Changing a nanobody against the phosphocarrier protein HPr

The target is the phosphocarrier protein HPr from Eubacteriales: MKEFSVTVNSATGLHARPASQLVSEASKFKSDIKLNKGDVSVNGKSIMGVLGLGVLTGDTIRITAEGTDEHEAVNALEALFEAGL

The starting nanobody, numbered sequentially along its chain, is: QVQLVESGGGLVQAGGSLRLACIASGRTSSIIETAWFRQAPGKEREFVAAINTITGNTYYGESVKGRFTISRDNAKNTVYLQMNRLKPEDTAVYFCAALAPVPDPGGNPVEKVFWGQGTQVTVSS

Computed backbone of the complex, before any changes:
């Protein structure tokens, strides 16, 4: 299992468009991907799941990937946030 | 535009089962993903389950995994939530929600979430 934490800098948090971008990237991988905010965990491949997490600007989330491509998944998702997500 | 109507809520004893239905009308062919959320008094709205219209993939919140099953009947534009082995902690208003694009006057679709009115589920001990 691989993981990273990120503070969301998007002016609107993870609303519909950023959520769709995140889910689209996560869906490229076979790994089980989860987004965690506090004690709440959602599947990172569900748009409605990600929206339901209620991530606002300034919130820190922990993203986990577990599977054969877990390293590639974390690298890709981390890069997505570094690019301005 | 998409309209959602929930049904099937009610009072049930712990250990029992209920089946909720979410009936969609309007531009239903554009729905990307349909989900159930729930909100207990004094608590934040919680994700329960979702089904993706394109892939058929299903997703569940950890507190309901293994007990609830989400499914879709495309012919009836209806998404179901089968709730088994109900616990008092499952007591909440259950909302159906759908993600769908709405045309923008500039021609670029904007994705929006459409909500139902909610249906009460009460699980007595």
């Amino acid at each position: 299992m691989k993981e990273f934490s990120v503070t969301v800098n998007s002016a609107t948090g993870l609303h519909a468009r950023p959520a769709s971008q995140l889910v689209s990237e996560a869906s490229k991988f076979k790994s089980d991907i989860k987004l965690n905010k506090g004690d709440v965990s959602v599947n990172g491949k569900s748009i409605m799941g990600v929206l339901g997490l209620g991530v606002l600007t300034g919130d820190t989330i922990r993203i986990t990937a577990e599977g054969t491509d877990e390293h590639e998944a974390v690298n890709a998702l981390e890069a997505l946030f570094e690019a301005g997500l | 535009q998409v309209q959602l109507v929930e049904s099937g809520g009610g009072l049930v004893q712990a250990g029992g089962s209920l089946r909720l239905a979410c009936i969609a009308s309007g531009r239903t062919s554009s729905i990307i993903e349909t989900a159930w959320f729930r909100q207990a008094p004094g608590k934040e709205r919680e994700f329960v389950a979702a089904i993706n219209t394109i892939t058929g993939n299903t997703y569940y919140g950890e507190s309901v995994k293994g007990r609830f099953t989400i499914s879709r009947d495309n012919a009836k534009n209806t998404v179901y939530l089968q709730m088994n082995r109900l616990k008092p902690e499952d007591t909440a208003v259950y909302f159906c929600a759908a993600l769908a694009p709405v045309p923008d006057p500039g021609g670029n679709p904007v994705e929006k979430v459409f909500w139902g009115q909610g249906t009460q589920v009460t699980v007595s001990s």

All structures and binding effects described here are predicted by computation, and none has been measured in a laboratory.

Round 1 makes the changes A50E/Y59G in the binder's CDR2. The variant is predicted to bind much worse than the starting design, which remains the baseline, the best design so far. Binder Y59 lies against the target's loop residues K45 and S46 and strand residue N43, and hydrogen-bonds to the K45 backbone, while binder A50 just brushes target S46 and M48. The variant has no reliable modelled pose. Removing the ring and crowding a charge against methionine could each be responsible.

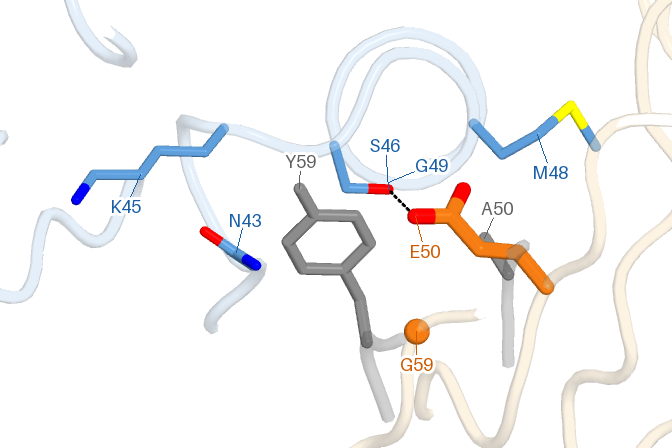
Y59G and A50E near target N43, K45, S46, M48 and G49, with old side chains in gray, new ones in orange and target residues in blue. Only one of the repeated predictions is pictured each time, with dashes for its possible hydrogen bonds; the text counts only contacts that most of the models share.

Round 2 tries Y59K/V113R, and predicted binding is far worse, with no dependable placement on the target. Lysine replaces the binder's ring with a flexible positive side chain near target K45. In CDR3, arginine replaces a valine that rests on target M48. Either charge may be unwelcome, but the pair does not reveal which.

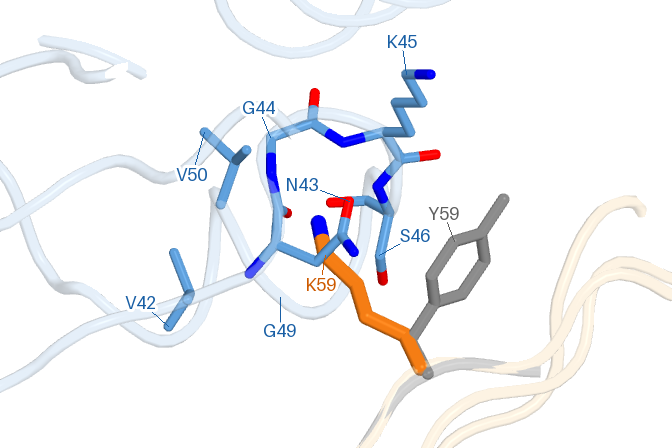
Y59K laid onto the baseline pose, near target N43, K45, S46 and their neighbours.

In round 3, A97D/L99V alters CDR3 and is predicted to bind much worse. In the baseline, binder A97 grazes target M48 and binder L99 leans on target I47, both nonpolar helix residues. The variant yields no trustworthy pose. Burying aspartate beside methionine would plausibly be costly, though its effect cannot be separated here from that of the shorter valine.

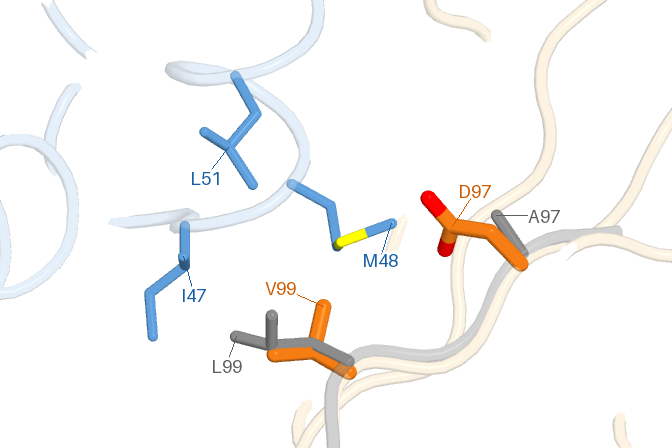
L99V and A97D laid onto the baseline pose, with target I47, M48 and L51.

Round 4 makes the single CDR1 change E33L. Predicted binding becomes far worse. Binder E33 fits against target S46, I47 and M48, hydrogen-bonding to S46 and to the backbone of the other two. Backbone NH groups at the start of a helix lack partners within it, so a carboxylate suits such a site. Leucine cannot accept these bonds, which probably explains why no convincing complex is found.

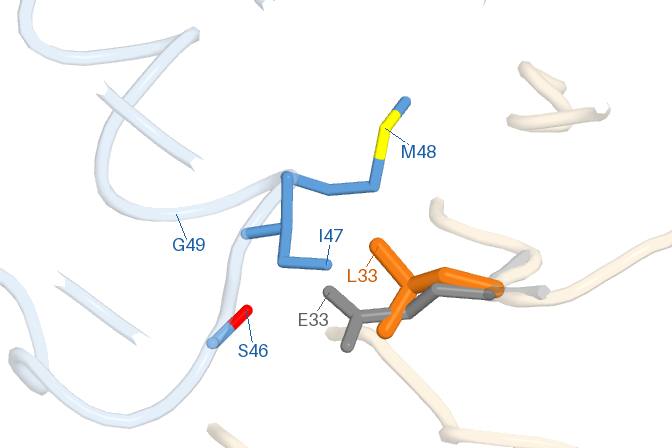
E33L laid onto the baseline pose, with target S46, I47, M48 and G49.

With E33T/A35W in round 5, the nanobody is predicted to bind much worse and has no settled pose. Threonine is polar, but shorter than glutamate and uncharged, so it is unlikely to reproduce the bonds to the target's helix. Binder A35, also in CDR1, already touches target M48, and tryptophan may be too large for that space.

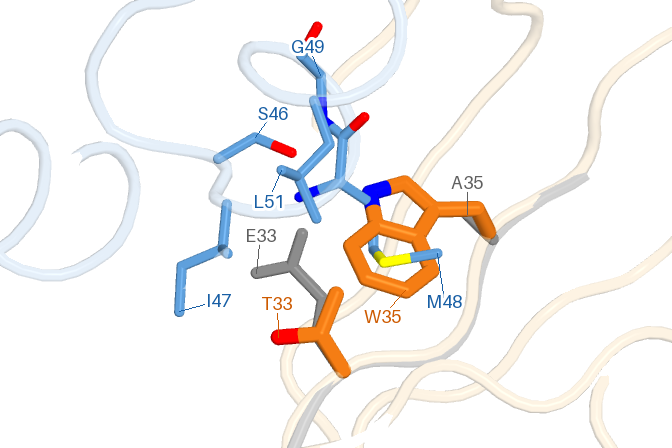
E33T and A35W laid onto the baseline pose, with target S46 to G49 and L51.

Round 6 tests I32L/E33G, for which predicted binding is far worse. Binder I32 makes only glancing contact with target I47, and leucine is a conservative replacement. Glycine, however, removes the whole side chain that bonds to target S46, I47 and M48. Given round 4, that loss is the likelier reason the variant cannot be placed reliably.

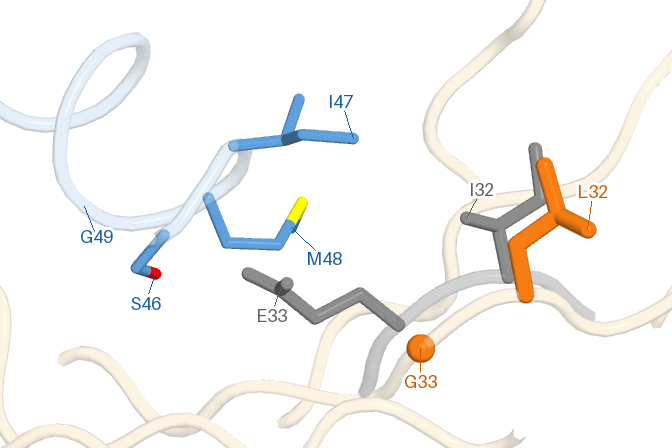
E33G and I32L laid onto the baseline pose, with target S46 to G49.

Round 7 introduces A35L alone, and it is predicted to bind much worse, leaving no credible pose. In the baseline, target M48 sits among binder A35, V113 and the framework residues F37 and F47. Leucine is chemically compatible with methionine, so size is the probable problem: alanine leaves room that a larger side chain would fill.

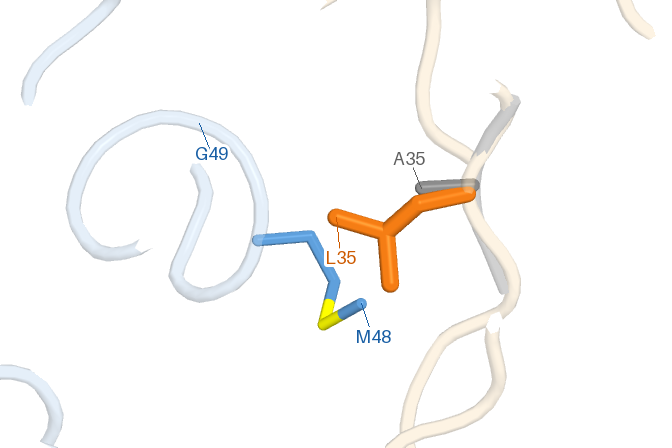
A35L laid onto the baseline pose, with target M48 and G49.

The change in round 8 is P109I, in CDR3. Predicted binding is essentially unchanged, and the starting design stays the baseline. Neither proline nor isoleucine keeps a steady contact with the target here, so the new nonpolar surface has no evident partner.

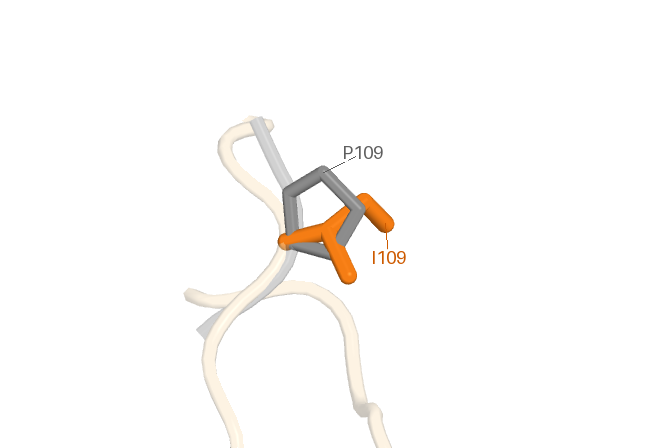
P109I, with no target residue close enough to be drawn.

Round 9 combines Y59F/E111I. This design is predicted to bind better and becomes the baseline. Binder F59 still covers target N43, K45 and S46, although the bond to the K45 backbone goes with the hydroxyl. In CDR3, E111 had hydrogen-bonded to target S20, whereas I111 lightly touches the helix residues A16 and S20. Binder L99 now also reaches target M48. Nonpolar contact may be worth more here than the lost bonds, but neither change can be credited alone.

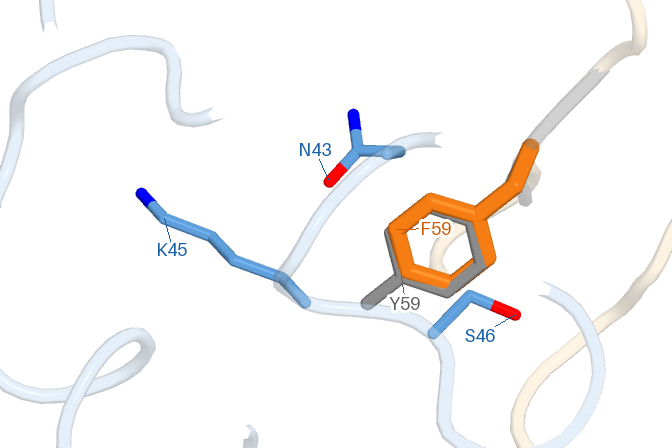
Y59F with target N43, K45 and S46.

In round 10, A97P/L99S is predicted to bind far worse than the new baseline. Binder P97 sits more firmly against target M48 than alanine did, and binder E33 gains contact with target I47. However, S99 only skims target I47 and M48, which leucine covered, and binder F47 loses M48. A small polar serine is probably a poor cover for this nonpolar patch, and proline may also distort the base of CDR3.

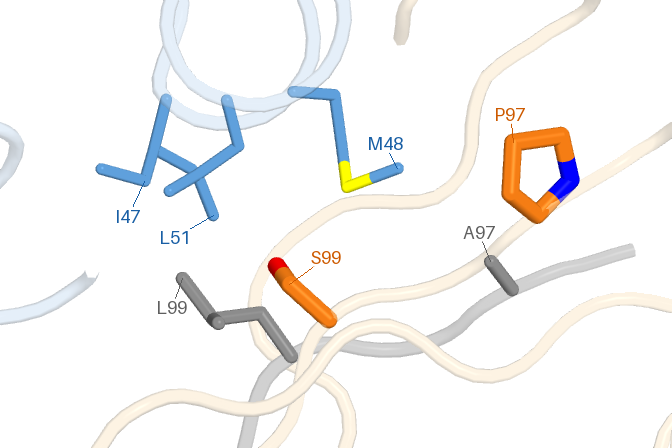
L99S and A97P with target I47, M48 and L51.

Round 11 makes the change I111V, with no appreciable effect on predicted binding, so the baseline keeps I111. The binder's valine settles against target A16, where isoleucine only brushed A16 and S20. These two branched nonpolar side chains appear to serve about equally well.

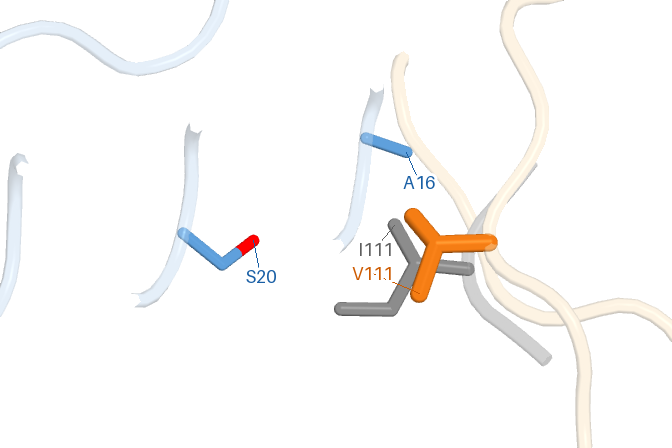
I111V with target A16 and S20.

For E33V/F59V in round 12, the prediction is much worse binding and no reliable pose. Valine at binder position 33 cannot hydrogen-bond to target S46 or the helix backbone, and at position 59 it offers less surface to target N43, K45 and S46 than a ring. Losing the glutamate could suffice, so this round says little about position 59.

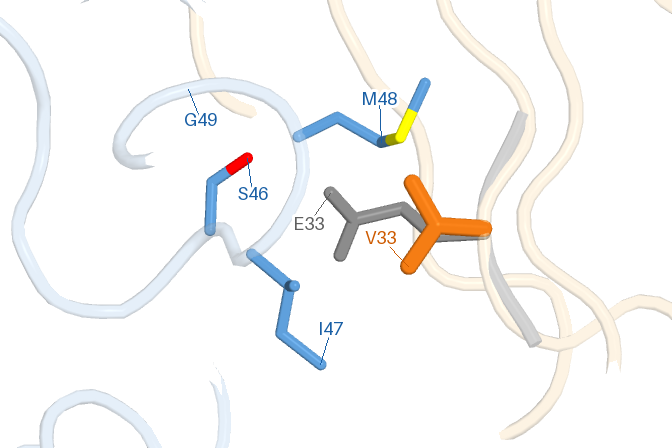
E33V laid onto the baseline pose, with target S46 to G49.

Round 13 tries F59Y/P103L and is predicted to bind about as well as the baseline, which is retained. Binder Y59 restores the bond to the target's K45 backbone and keeps the same packing. Position 103 in CDR3 has no lasting target contact before or after. The hydroxyl thus seems to matter little, which hints that the gain in round 9 came from E111I.

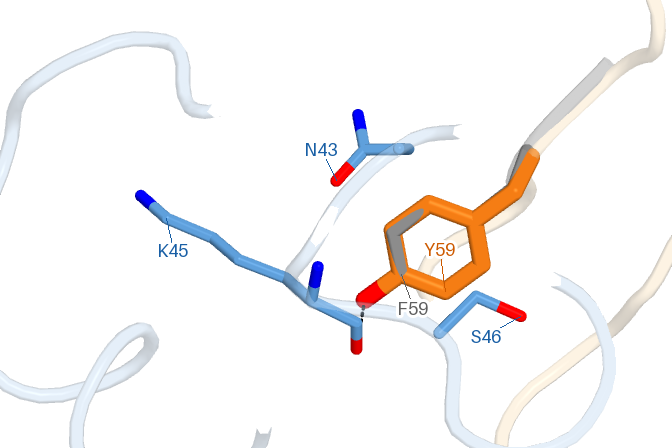
F59Y with target N43, K45 and S46.

Round 14 pairs F59Q/A97V. Predicted binding is far worse, and the variant finds no convincing position. Glutamine can form hydrogen bonds but lacks the flat face that binder F59 presents to target N43, K45 and S46. Valine adds bulk where binder A97 just meets target M48. Lost packing, crowding or both could explain the result.

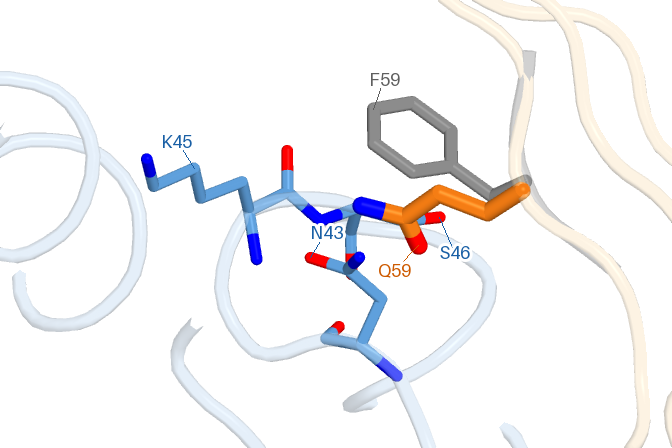
F59Q laid onto the baseline pose, with target N43, K45 and S46.

In round 15, A35M alone is predicted to bind much worse, with no dependable pose. Methionine is more flexible than the leucine or tryptophan tried earlier at this binder position, yet it fails too. This supports the inference that target M48 needs the space beside alanine.

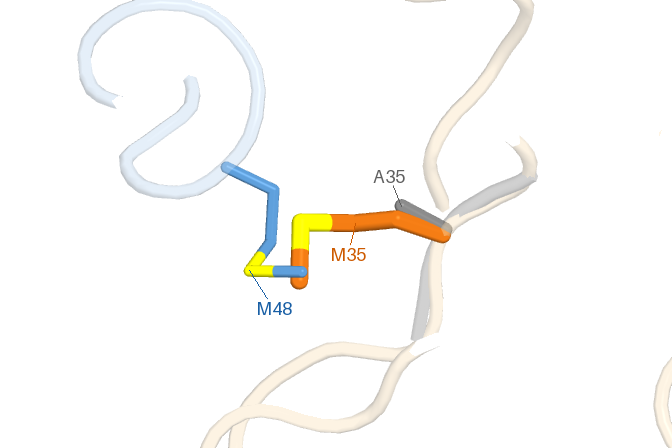
A35M laid onto the baseline pose, with target M48.

Round 16 tests E33I, and the binder is predicted to bind far worse. Isoleucine might seem a good match for target I47 and M48, but it cannot accept hydrogen bonds from their backbone or from S46. As with leucine, no trustworthy complex emerges, suggesting that glutamate's polar end is what this site requires.

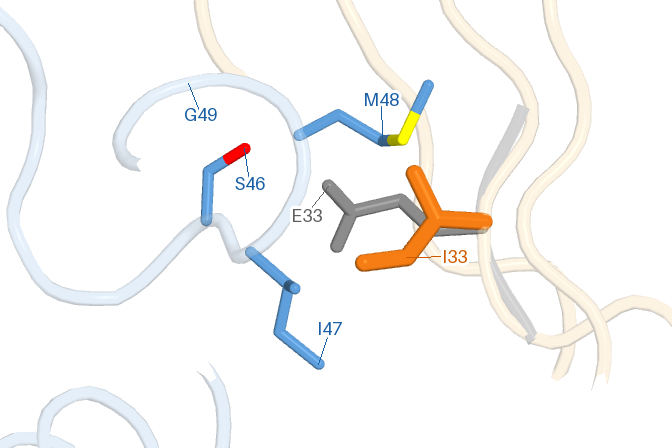
E33I laid onto the baseline pose, with target S46 to G49.

Round 17 introduces I111P, which is predicted to bind better and is carried forward as the baseline. Binder P111 rests against target A16, which isoleucine only grazed, while binder L99 loses its contact with target M48. Valine also reached A16 without a gain, so the contacts do not fully explain the result. Proline's restricted backbone may help hold CDR3 in a suitable shape.

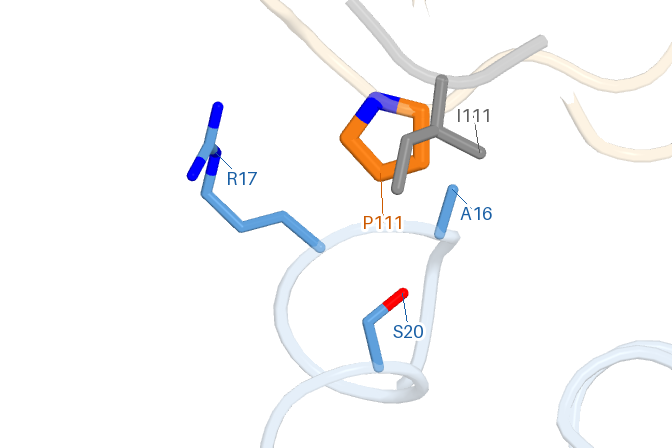
I111P with target A16, R17 and S20.

With L99V/P101S in round 18, predicted binding is better, and this design becomes the baseline. Binder V99 contacts both target I47 and M48, where leucine reached only I47. Binder P111 gains target S20, and binder V113 loses M48. Position 101 has no steady target contact as proline or serine, but could influence the loop's shape, so the credit cannot be assigned. The tolerance of V99 here does point to A97D as the likelier culprit in round 3.

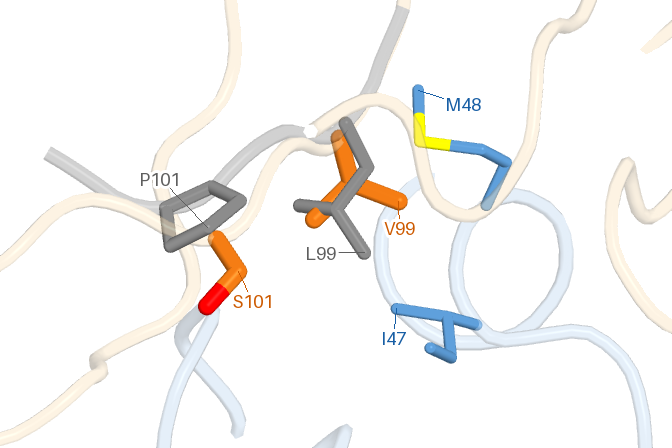
L99V and P101S with target I47 and M48.

Round 19 makes the changes E33Y/V110Y. The variant is predicted to bind much worse and has no reliable pose, so the baseline stands. Tyrosine at binder position 33 puts a bulky neutral ring where the carboxylate bonded to target S46, I47 and M48. Binder V110, in CDR3, only just touches target R17, and the effect of enlarging it cannot be separated from the loss of E33.

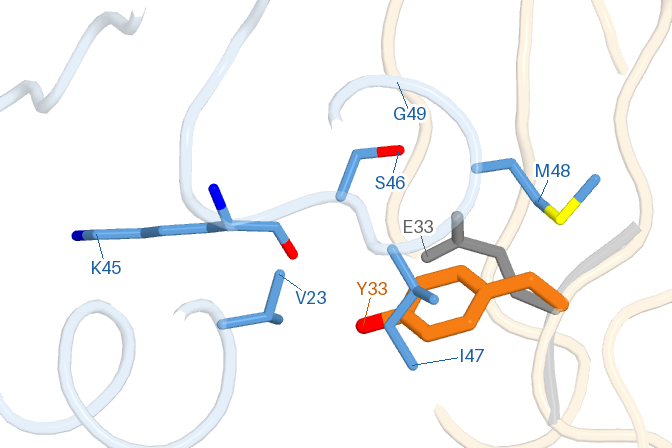
E33Y laid onto the baseline pose, with target V23 and K45 to G49.

The best design overall comes from round 18 and carries Y59F/L99V/P101S/E111P. It is predicted to bind far better than the starting nanobody, with a confidently modelled interface.

Its sequence is: QVQLVESGGGLVQAGGSLRLACIASGRTSSIIETAWFRQAPGKEREFVAAINTITGNTFYGESVKGRFTISRDNAKNTVYLQMNRLKPEDTAVYFCAAVASVPDPGGNPVPKVFWGQGTQVTVSS

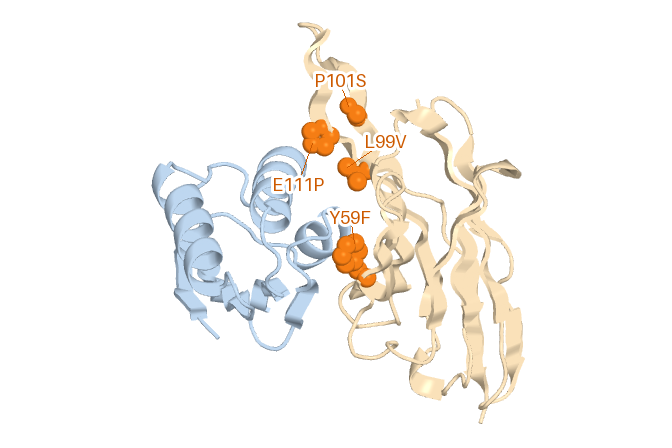
The final complex, with the target in pale blue, the binder in pale orange and side chains that differ from the start as orange spheres.

Against this target, the predictions favor a glutamate at binder position 33, bonded to target S46 and the backbone of I47 and M48. Every variant lacking it is predicted to bind far worse. They also favor a roomy nonpolar pocket for target M48, formed by a small A35 and the aromatic F37 and F47, which were never varied. Binder position 99 suits a nonpolar side chain against target I47 and M48, with valine in the best design. Position 59 suits an aromatic ring over target N43, K45 and S46, with or without a hydroxyl. At position 111, proline is the best of the residues tried, lying against target A16, R17 and S20.

The predictions argue most clearly against replacing binder E33 or enlarging A35. Less certainly, because these changes were only tested in pairs, they also disfavor removing the ring at position 59, replacing A97, putting serine at position 99 and placing charges beside target M48.